User: The target is a gliding motility-associated C-terminal domain-containing protein from Bacteroidota.

Target sequence: MPNAFSPNGDGLNDIFRIPPDVAVILQEFAVYDRSGTKIFSTNNPEIGWDGTYKGSPKPLGTYIYILRGIVENKPVQLKETFYLVR

Starting antibody Fv: VH: QVQLQQSGDDLVKPGASVKLSCKASGYTFTENFMDWIKQRPGQGLEWIGRIFPEDGGAYYNEIFKGKATLTVDISSSTAYIQLSSLSSEDSAVYFCARNSDTGFYLAYWGQGTSVTVSS VL: DIQMTQSPASLSASVGETVTITCRTSGDIDNDLAWYQQKQGKSPQLLVYNADNLADGVPSRFSGSGSVTQYTLKISSLQPEDFGNYYCQHVFQVPATFGGGTKVEIK

Backbone model:
């Protein structure tokens, strides 16, 4: 996963997503803000977060993602920080 | 081995303030939230709030705003809760707890600190 | 805020029985639910996370289930060490509230 993305509409890094060349059976890909509120969740590896919550852009700064699934027949659970920039 | 060591029990007078500590070890202190939970005698668990040590940002259950203040000292890997204007309703055990490496459920708990507000 | 309604408030059971505890939420919490066990005078311990995942070292007689707004903790073949208090908690948003608790007592 990248550690930053820039949802500014320029076509570059506008979506925080699982890279398409990673084969995963996705159980959950979720994003939380700094308060610990879940603001995005999907079980489809082709879907990513556009930097909004309930139609509104989220502030710049640190966010947290959780990734749960199966990669190479192994359970994988990750919790990591990343940055929203614009 | 993640460990959370809380300060010793306190007996305090009404109207006073108390500051409780939770010393963390066995992990990088700035990488995880620290949550605080209240439990009155014979009662359930109440979530007070959480703090992110990296930037000191604190988020509170509304019923504890004005009562509780969460802070950290990164250099000593210690989280604090200060309770102000103490009354009998503040007599409780206070726990610190840290989220898991893979989520926000509370995987690691301190031993608790009992605060008794004298009548 | 998401309200957590846990039932029953208490139950009595014999060793070897199966018991069930329910936690209902006022809104969809996307399976961000944990169950904790607390024995008298001790800190809570995590049993279940993400509604149905057992925490490391938790015996398989414990199981979690549910979705959306209704979640269940099941204890099969109750053992003497299982008597105590049980709490649900959502970690979906702030405040991350707990259920009211269930006391499991020996009959």
């Amino acid at each position: 996963m990248p550690n930053a993305f820039s949802p500014n509409g320029d076509g570059l890094n506008d979506i925080f997503r699982i890279p398409p060349d990673v084969a995963v059976i996705l159980q959950e890909f979720a994003v939380y803000d700094r308060s610990g509120t879940k603001i995005f969740s999907t079980n489809n590896p082709e879907i990513g977060w556009d930097g909004t919550y309930k139609g509104s852009p989220k502030p710049l700064g640190t966010y947290i993602y959780i990734l749960r699934g199966i990669v190479e027949n192994k359970p994988v659970q990750l919790k990591e920080t990343f940055y929203l920039v614009r | 081995q993640v460990q959370l060591q809380q300060s010793g029990d306190d007996l305090v007078k009404p109207g006073a303030s108390v500051k409780l500590s939770c010393k963390a070890s066995g992990y990088t202190f700035t990488e995880n939230f620290m949550d605080w939970i209240k439990q009155r005698p014979g009662q359930g668990l109440e979530w007070i709030g959480r703090i992110f040590p990296e930037d000191g940002g604190a988020y509170y259950n509304e019923i504890f705003k004005g009562k509780a203040t969460l802070t950290v000292d990164i250099s000593s890997s210690t989280a604090y809760i200060q309770l102000s204007s103490l009354s009998s309703e503040d007599s409780a055990v206070y726990f610190c707890a840290r989220n898991s490496d893979t989520g926000f459920y509370l995987a690691y708990w301190g031993q608790g600190t009992s605060v008794t507000v004298s009548s | 805020d998401i309200q957590m309604t846990q039932s029953p408030a208490s139950l009595s059971a014999s060793v070897g029985e199966t018991v069930t505890i329910t936690c209902r939420t006022s809104g969809d919490i996307d399976n961000d639910l944990a169950w904790y066990q607390q024995k008298q005078g001790k800190s809570p311990q995590l049993l279940v996370y993400n509604a149905d995942n057992l925490a490391d070292g938790v015996p398989s007689r414990f199981s979690g289930s549910g979705s959306v707004t209704q979640y269940t903790l099941k204890i099969s073949s109750l053992q003497p060490e299982d008597f105590g208090n049980y709490y649900c908690q959502h970690v979906f948003q702030v405040p991350a509230t707990f259920g009211g608790g269930t006391k499991v007592e020996i009959k």

Advisor: All structures here, and all gains or losses in binding, are computed rather than measured.

User: Numbering each chain sequentially, what does VH Gly103Ile do?

Advisor: It underperforms the starting design in silico. This CDR-H3 glycine only grazes target Ile66 and Lys79, and the mutant cannot be placed reliably on the target. A branched side chain may not fit, or the loop may need glycine's flexibility.

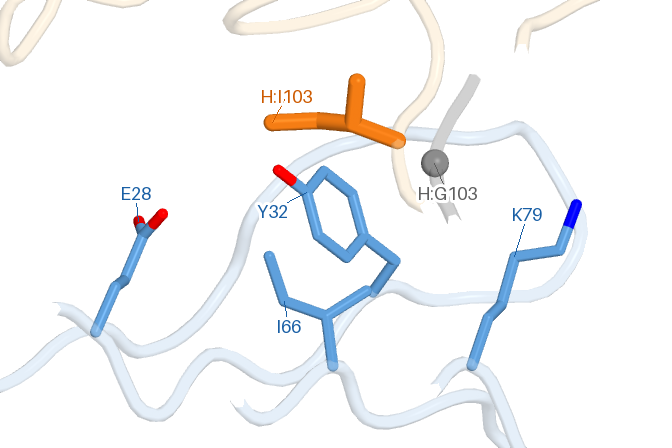
VH Gly103Ile near target Ile66 and Lys79, with the old side chain gray, the new one orange and target residues blue. These views use one predicted model apiece and draw its polar contacts as dashes; a bond that most other predictions lack is treated as absent in the text.

User: What about VH Ser100Gly with VL Asp30Leu/Asn50Gly?

Advisor: Computed binding goes down, so the starting design stays. In CDR-L1, VL Leu30 still touches target Lys38 but cannot keep aspartate's salt bridge to it or hydrogen bond to target Ser41. The glycines replace residues with only marginal contacts, though VH Phe104 also slips off target Ile64 and Lys79. The lost charge pairing is a plausible cause, but no edit is isolated.

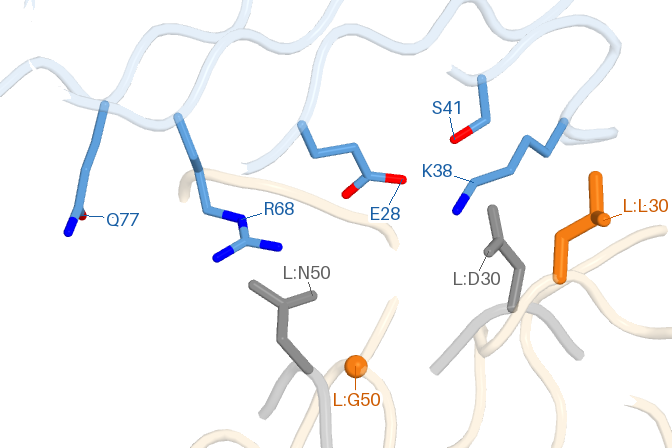
VL Asp30Leu/Asn50Gly with target Lys38, Ser41, Arg68 and Gln77.

User: And VH Asn32Glu/Glu54Val/Phe104Met?

Advisor: This mutant is favored by the calculation and becomes the best design so far. In CDR-H1, VH Glu32 turns a hydrogen bond with target Lys79 into a salt bridge, and VH Ser100 and Gly103 gain backbone hydrogen bonds to that lysine. VH Met104 retains target Tyr32 but gives up phenylalanine's contacts with target Ile64, Ile66 and Lys79, while VH Val54 drops a faint contact with target Thr62. Better pairing of the lysine may explain the gain, though the edits share the credit.

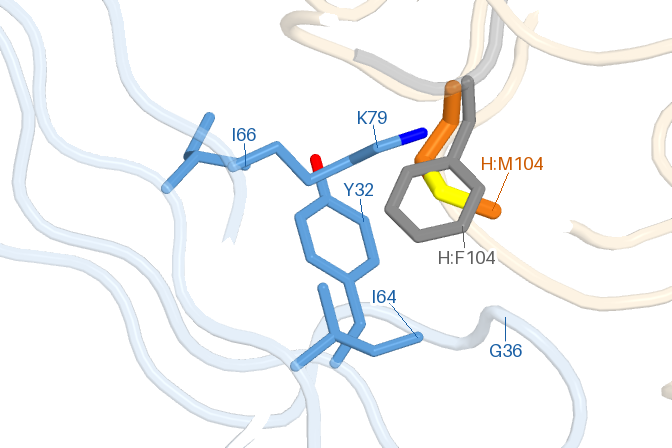
VH Phe104Met with target Tyr32, Ile64, Ile66 and Lys79.

User: How does VH Phe52His/Ser100Asn fare on that background?

Advisor: It is predicted to be very damaging. In CDR-H2, VH Phe52 rests against target Arg34, as aromatic rings often do with arginine, whereas histidine makes no lasting contact. VH Asn100 loses the backbone hydrogen bond to target Lys79, and VL hydrogen bonds to target Tyr32 and Ser41 also disappear. Either edit could be responsible.

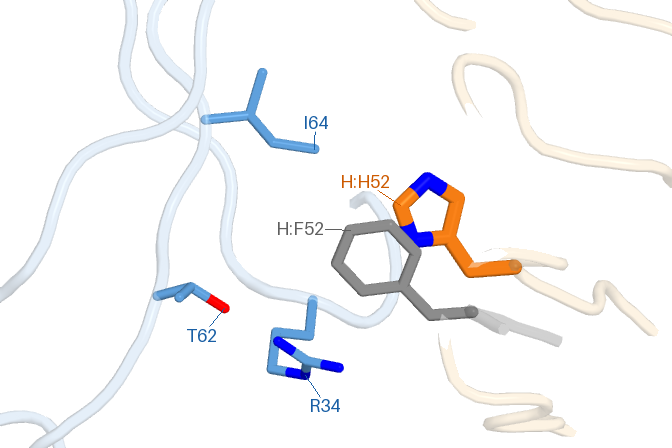
VH Phe52His with target Arg34, Thr62 and Ile64.

User: What happens with VH Phe33His?

Advisor: Computed binding goes up, and this becomes the best design so far. The CDR-H1 phenylalanine lies against target Arg34, Ser35, Gly36 and Ile64; histidine instead hydrogen-bonds to the backbone of target Arg34. This loop's backbone seems better served by a polar partner than by a nonpolar ring.

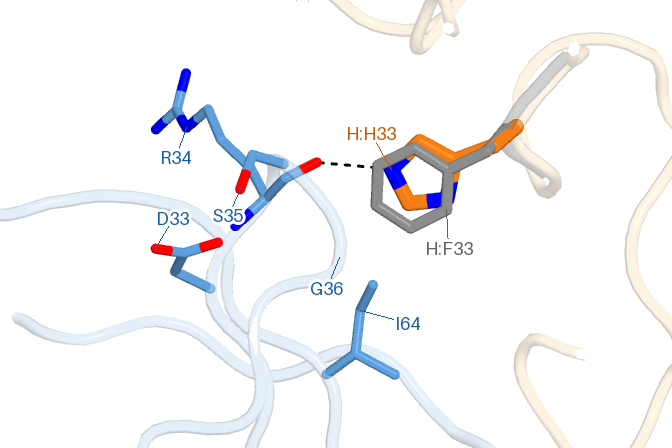
VH Phe33His with target Arg34, Ser35, Gly36 and Ile64.

User: What about VH Phe52Glu/Tyr59Arg?

Advisor: It underperforms badly in silico and is set aside. Both original CDR-H2 rings lie against target Arg34. VH Glu52 hardly reaches it despite the complementary charge, and VH Arg59 keeps only target Ser35. VH His33 and Arg50 also lose their hydrogen bonds to the target backbone, suggesting that the rings help hold this loop in place.

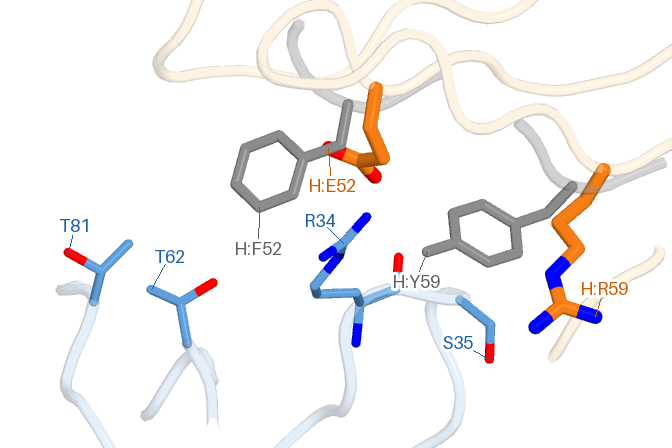
VH Phe52Glu/Tyr59Arg with target Arg34 and Ser35.

User: And VL Asp32Glu?

Advisor: It is predicted to be tolerated, with no clear gain, so aspartate stays. Both acids form a salt bridge with target Lys38 and a hydrogen bond with target Tyr32, and both sit near the like-charged target Glu28. The longer glutamate adds contact with the lysine and tyrosine, apparently to little effect.

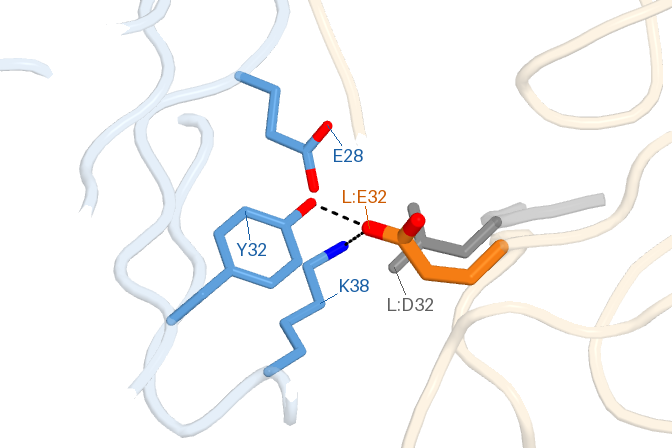
VL Asp32Glu with target Glu28, Tyr32 and Lys38.

User: What comes of VH Glu32Gln/Arg50Tyr with VL Phe92Tyr?

Advisor: The calculation strongly disfavors it. Beforehand, VH Glu32 pairs with target Lys79, VH Arg50 hydrogen-bonds to the backbone of target Ser35, and VL Phe92 in CDR-L3 holds target Lys38 through packing and a backbone hydrogen bond. The mutant yields no trustworthy bound structure, so contacts cannot show which edit matters.

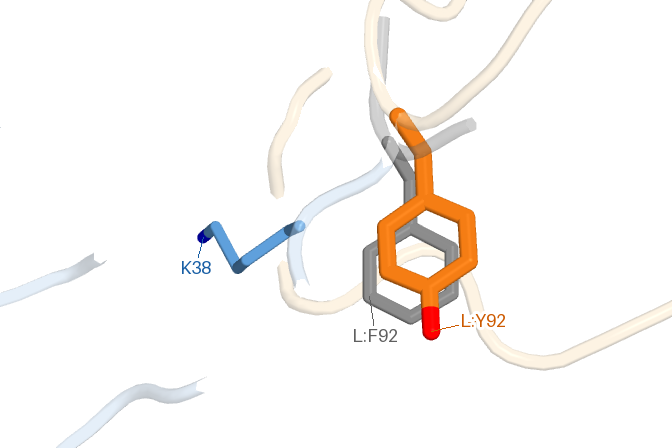
VL Phe92Tyr beside target Lys38.

User: How about VH Asn99Gln with VL Tyr49Asn?

Advisor: This mutant outperforms the best design so far in silico and replaces it. In CDR-H3, VH Gln99 keeps the hydrogen bond to target Lys79, and VH Met104 gains contact with target Ile66. The framework edit at VL 49 gives up a hydrogen bond to target Gln77. CDR-H3 may settle more snugly, but the contacts do not clearly explain the gain.

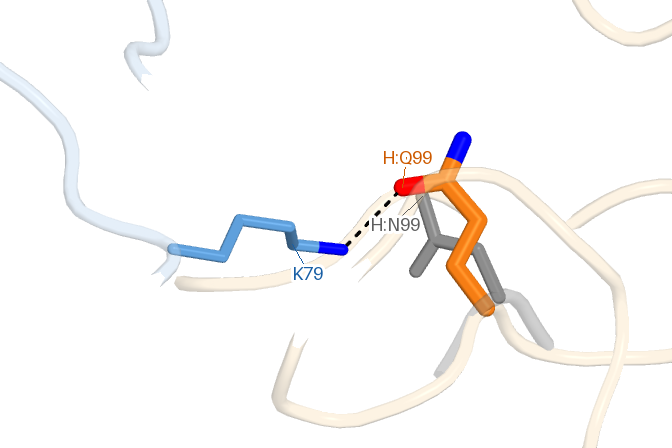
VH Asn99Gln beside target Lys79.

User: What does VH Tyr59Leu with VL Asp32Gln do?

Advisor: Computed binding falls steeply, and neither edit is kept. VH Leu59 still touches target Arg34 and Ser35, but VH His33 loses its hydrogen bond. Neutral VL Gln32 abandons target Lys38 and Tyr32 for the backbone of target Gly36. Since glutamate is tolerated there, the missing charge is a reasonable suspect, although the leucine may contribute.

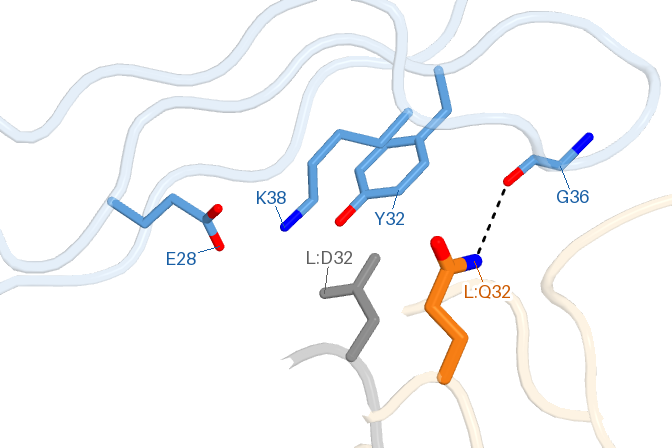
VL Asp32Gln with target Glu28, Tyr32, Gly36 and Lys38.

User: And VL Asp32Glu on the current background?

Advisor: Predicted binding is essentially unchanged, and aspartate remains. Glutamate preserves the bonds to target Lys38 and Tyr32 and adds packing, while VL Asp30 loses target Ser41 and VL Asn50 loses target Arg68. Those two contacts may be of modest value.

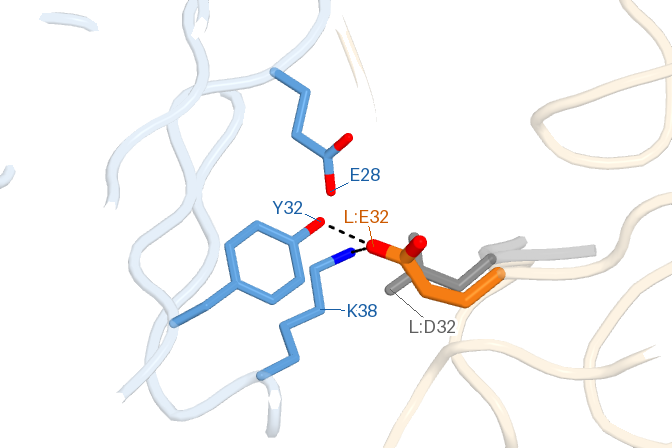
VL Asp32Glu with target Glu28, Tyr32 and Lys38.

User: What about VH Ala58Thr?

Advisor: The calculation is indifferent, so alanine stays. Neither side chain at this CDR-H2 position makes persistent contact with the target, which probably explains why.

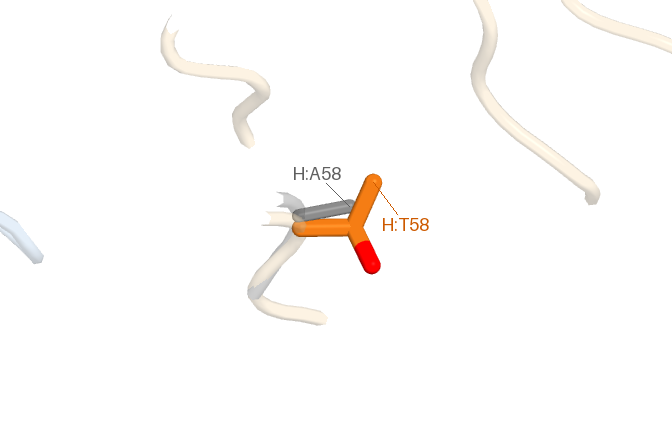
VH Ala58Thr, with no target residue close enough to draw.

User: How does VH His33Lys/Asp55Tyr with VL Asp30Thr fare?

Advisor: It is heavily disfavored by the calculation and is dropped. VH Lys33 loses the hydrogen bond to the backbone of target Arg34, and VH Tyr55 replaces a salt bridge to that arginine with simple packing. VL Thr30 hydrogen-bonds to target Lys38 but lacks aspartate's charge. Removing acids and adding a lysine probably suits this basic patch poorly, though the effects cannot be separated.

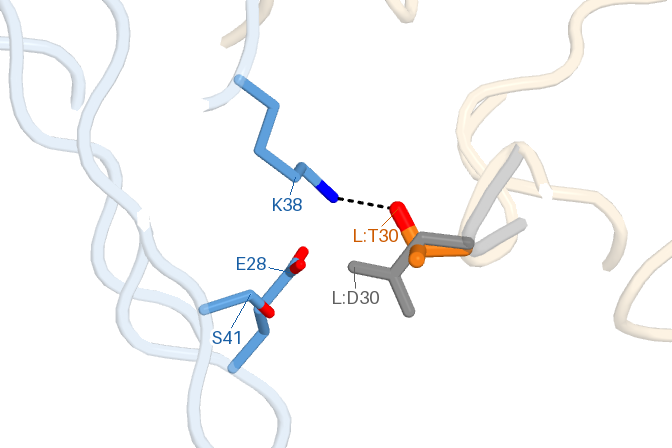
VL Asp30Thr with target Glu28, Lys38 and Ser41.

User: And VH Glu31Lys?

Advisor: It is neutral in silico and is not carried forward. Neither residue at this CDR-H1 position engages the target, so even a charge reversal seems to matter little.

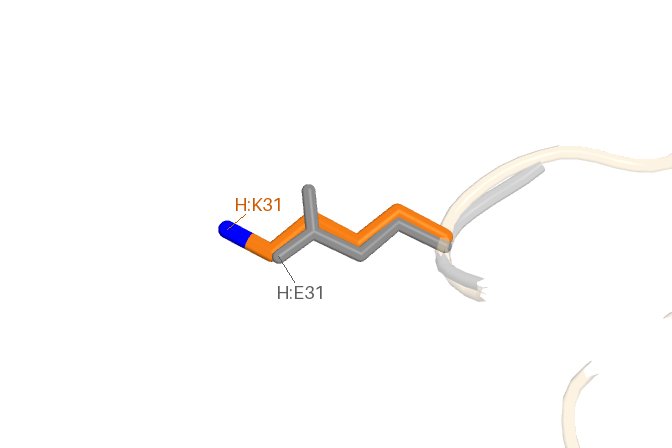
VH Glu31Lys, with no target residue near enough to show.

User: What about VH Ala58Thr together with VL Asp32Glu?

Advisor: Computed binding holds level, as with each edit alone, and neither is adopted. VH Thr58 stays clear of the target, VL Glu32 keeps its bonds to target Lys38 and Tyr32, and VL Asn50 again loses target Arg68.

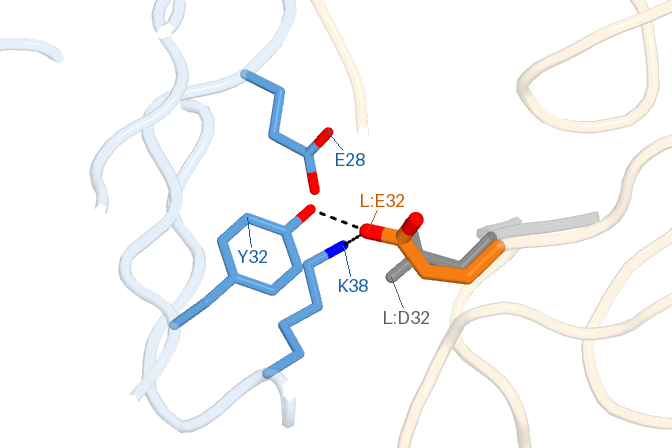
VL Asp32Glu with target Glu28, Tyr32 and Lys38.

User: Which design is best overall?

Advisor: The one carrying VH Asn32Glu/Phe33His/Glu54Val/Asn99Gln/Phe104Met and VL Tyr49Asn. It far outperforms the starting design in silico, and its interface is modelled with confidence.

Final sequence: VH: QVQLQQSGDDLVKPGASVKLSCKASGYTFTEEHMDWIKQRPGQGLEWIGRIFPVDGGAYYNEIFKGKATLTVDISSSTAYIQLSSLSSEDSAVYFCARQSDTGMYLAYWGQGTSVTVSS VL: DIQMTQSPASLSASVGETVTITCRTSGDIDNDLAWYQQKQGKSPQLLVNNADNLADGVPSRFSGSGSVTQYTLKISSLQPEDFGNYYCQHVFQVPATFGGGTKVEIK

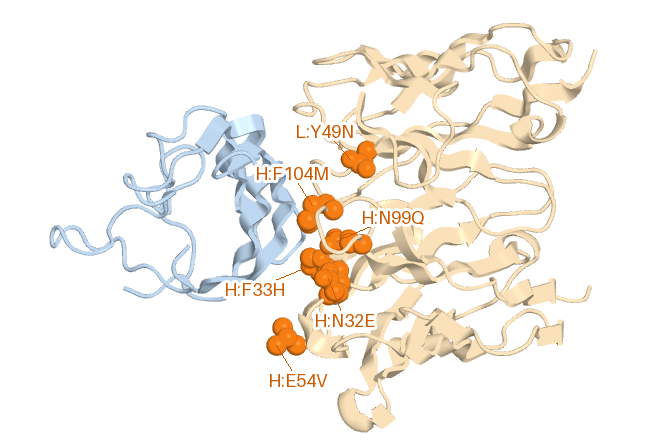
The final complex, with the target pale blue, the binder pale orange and side chains that differ from the start as orange spheres.

User: What does this target want from a binder?

Advisor: The predictions favor tailored partners for target Arg34, Lys38 and Lys79. Around target Arg34, they favor aromatic rings at VH 52 and 59, an acid at VH 55, and VH His33 and Arg50 bonding to the loop's backbone. For target Lys38, they favor acids at VL 30 and 32, despite nearby target Glu28, alongside VL Phe92; aspartate and glutamate both serve at VL 32. For target Lys79, they favor VH Glu32 plus hydrogen bonds from VH Gln99 and the CDR-H3 backbone, with VH Met104 nearby against target Tyr32 and Ile66.

The calculations argue against isoleucine at VH 103, neutralizing those acids or replacing the CDR-H2 rings, while the edits at VH 31 and 58 make little difference. Histidine's advantage at VH 33 is shown on its own, but most of the other preferences are inferred from combined edits.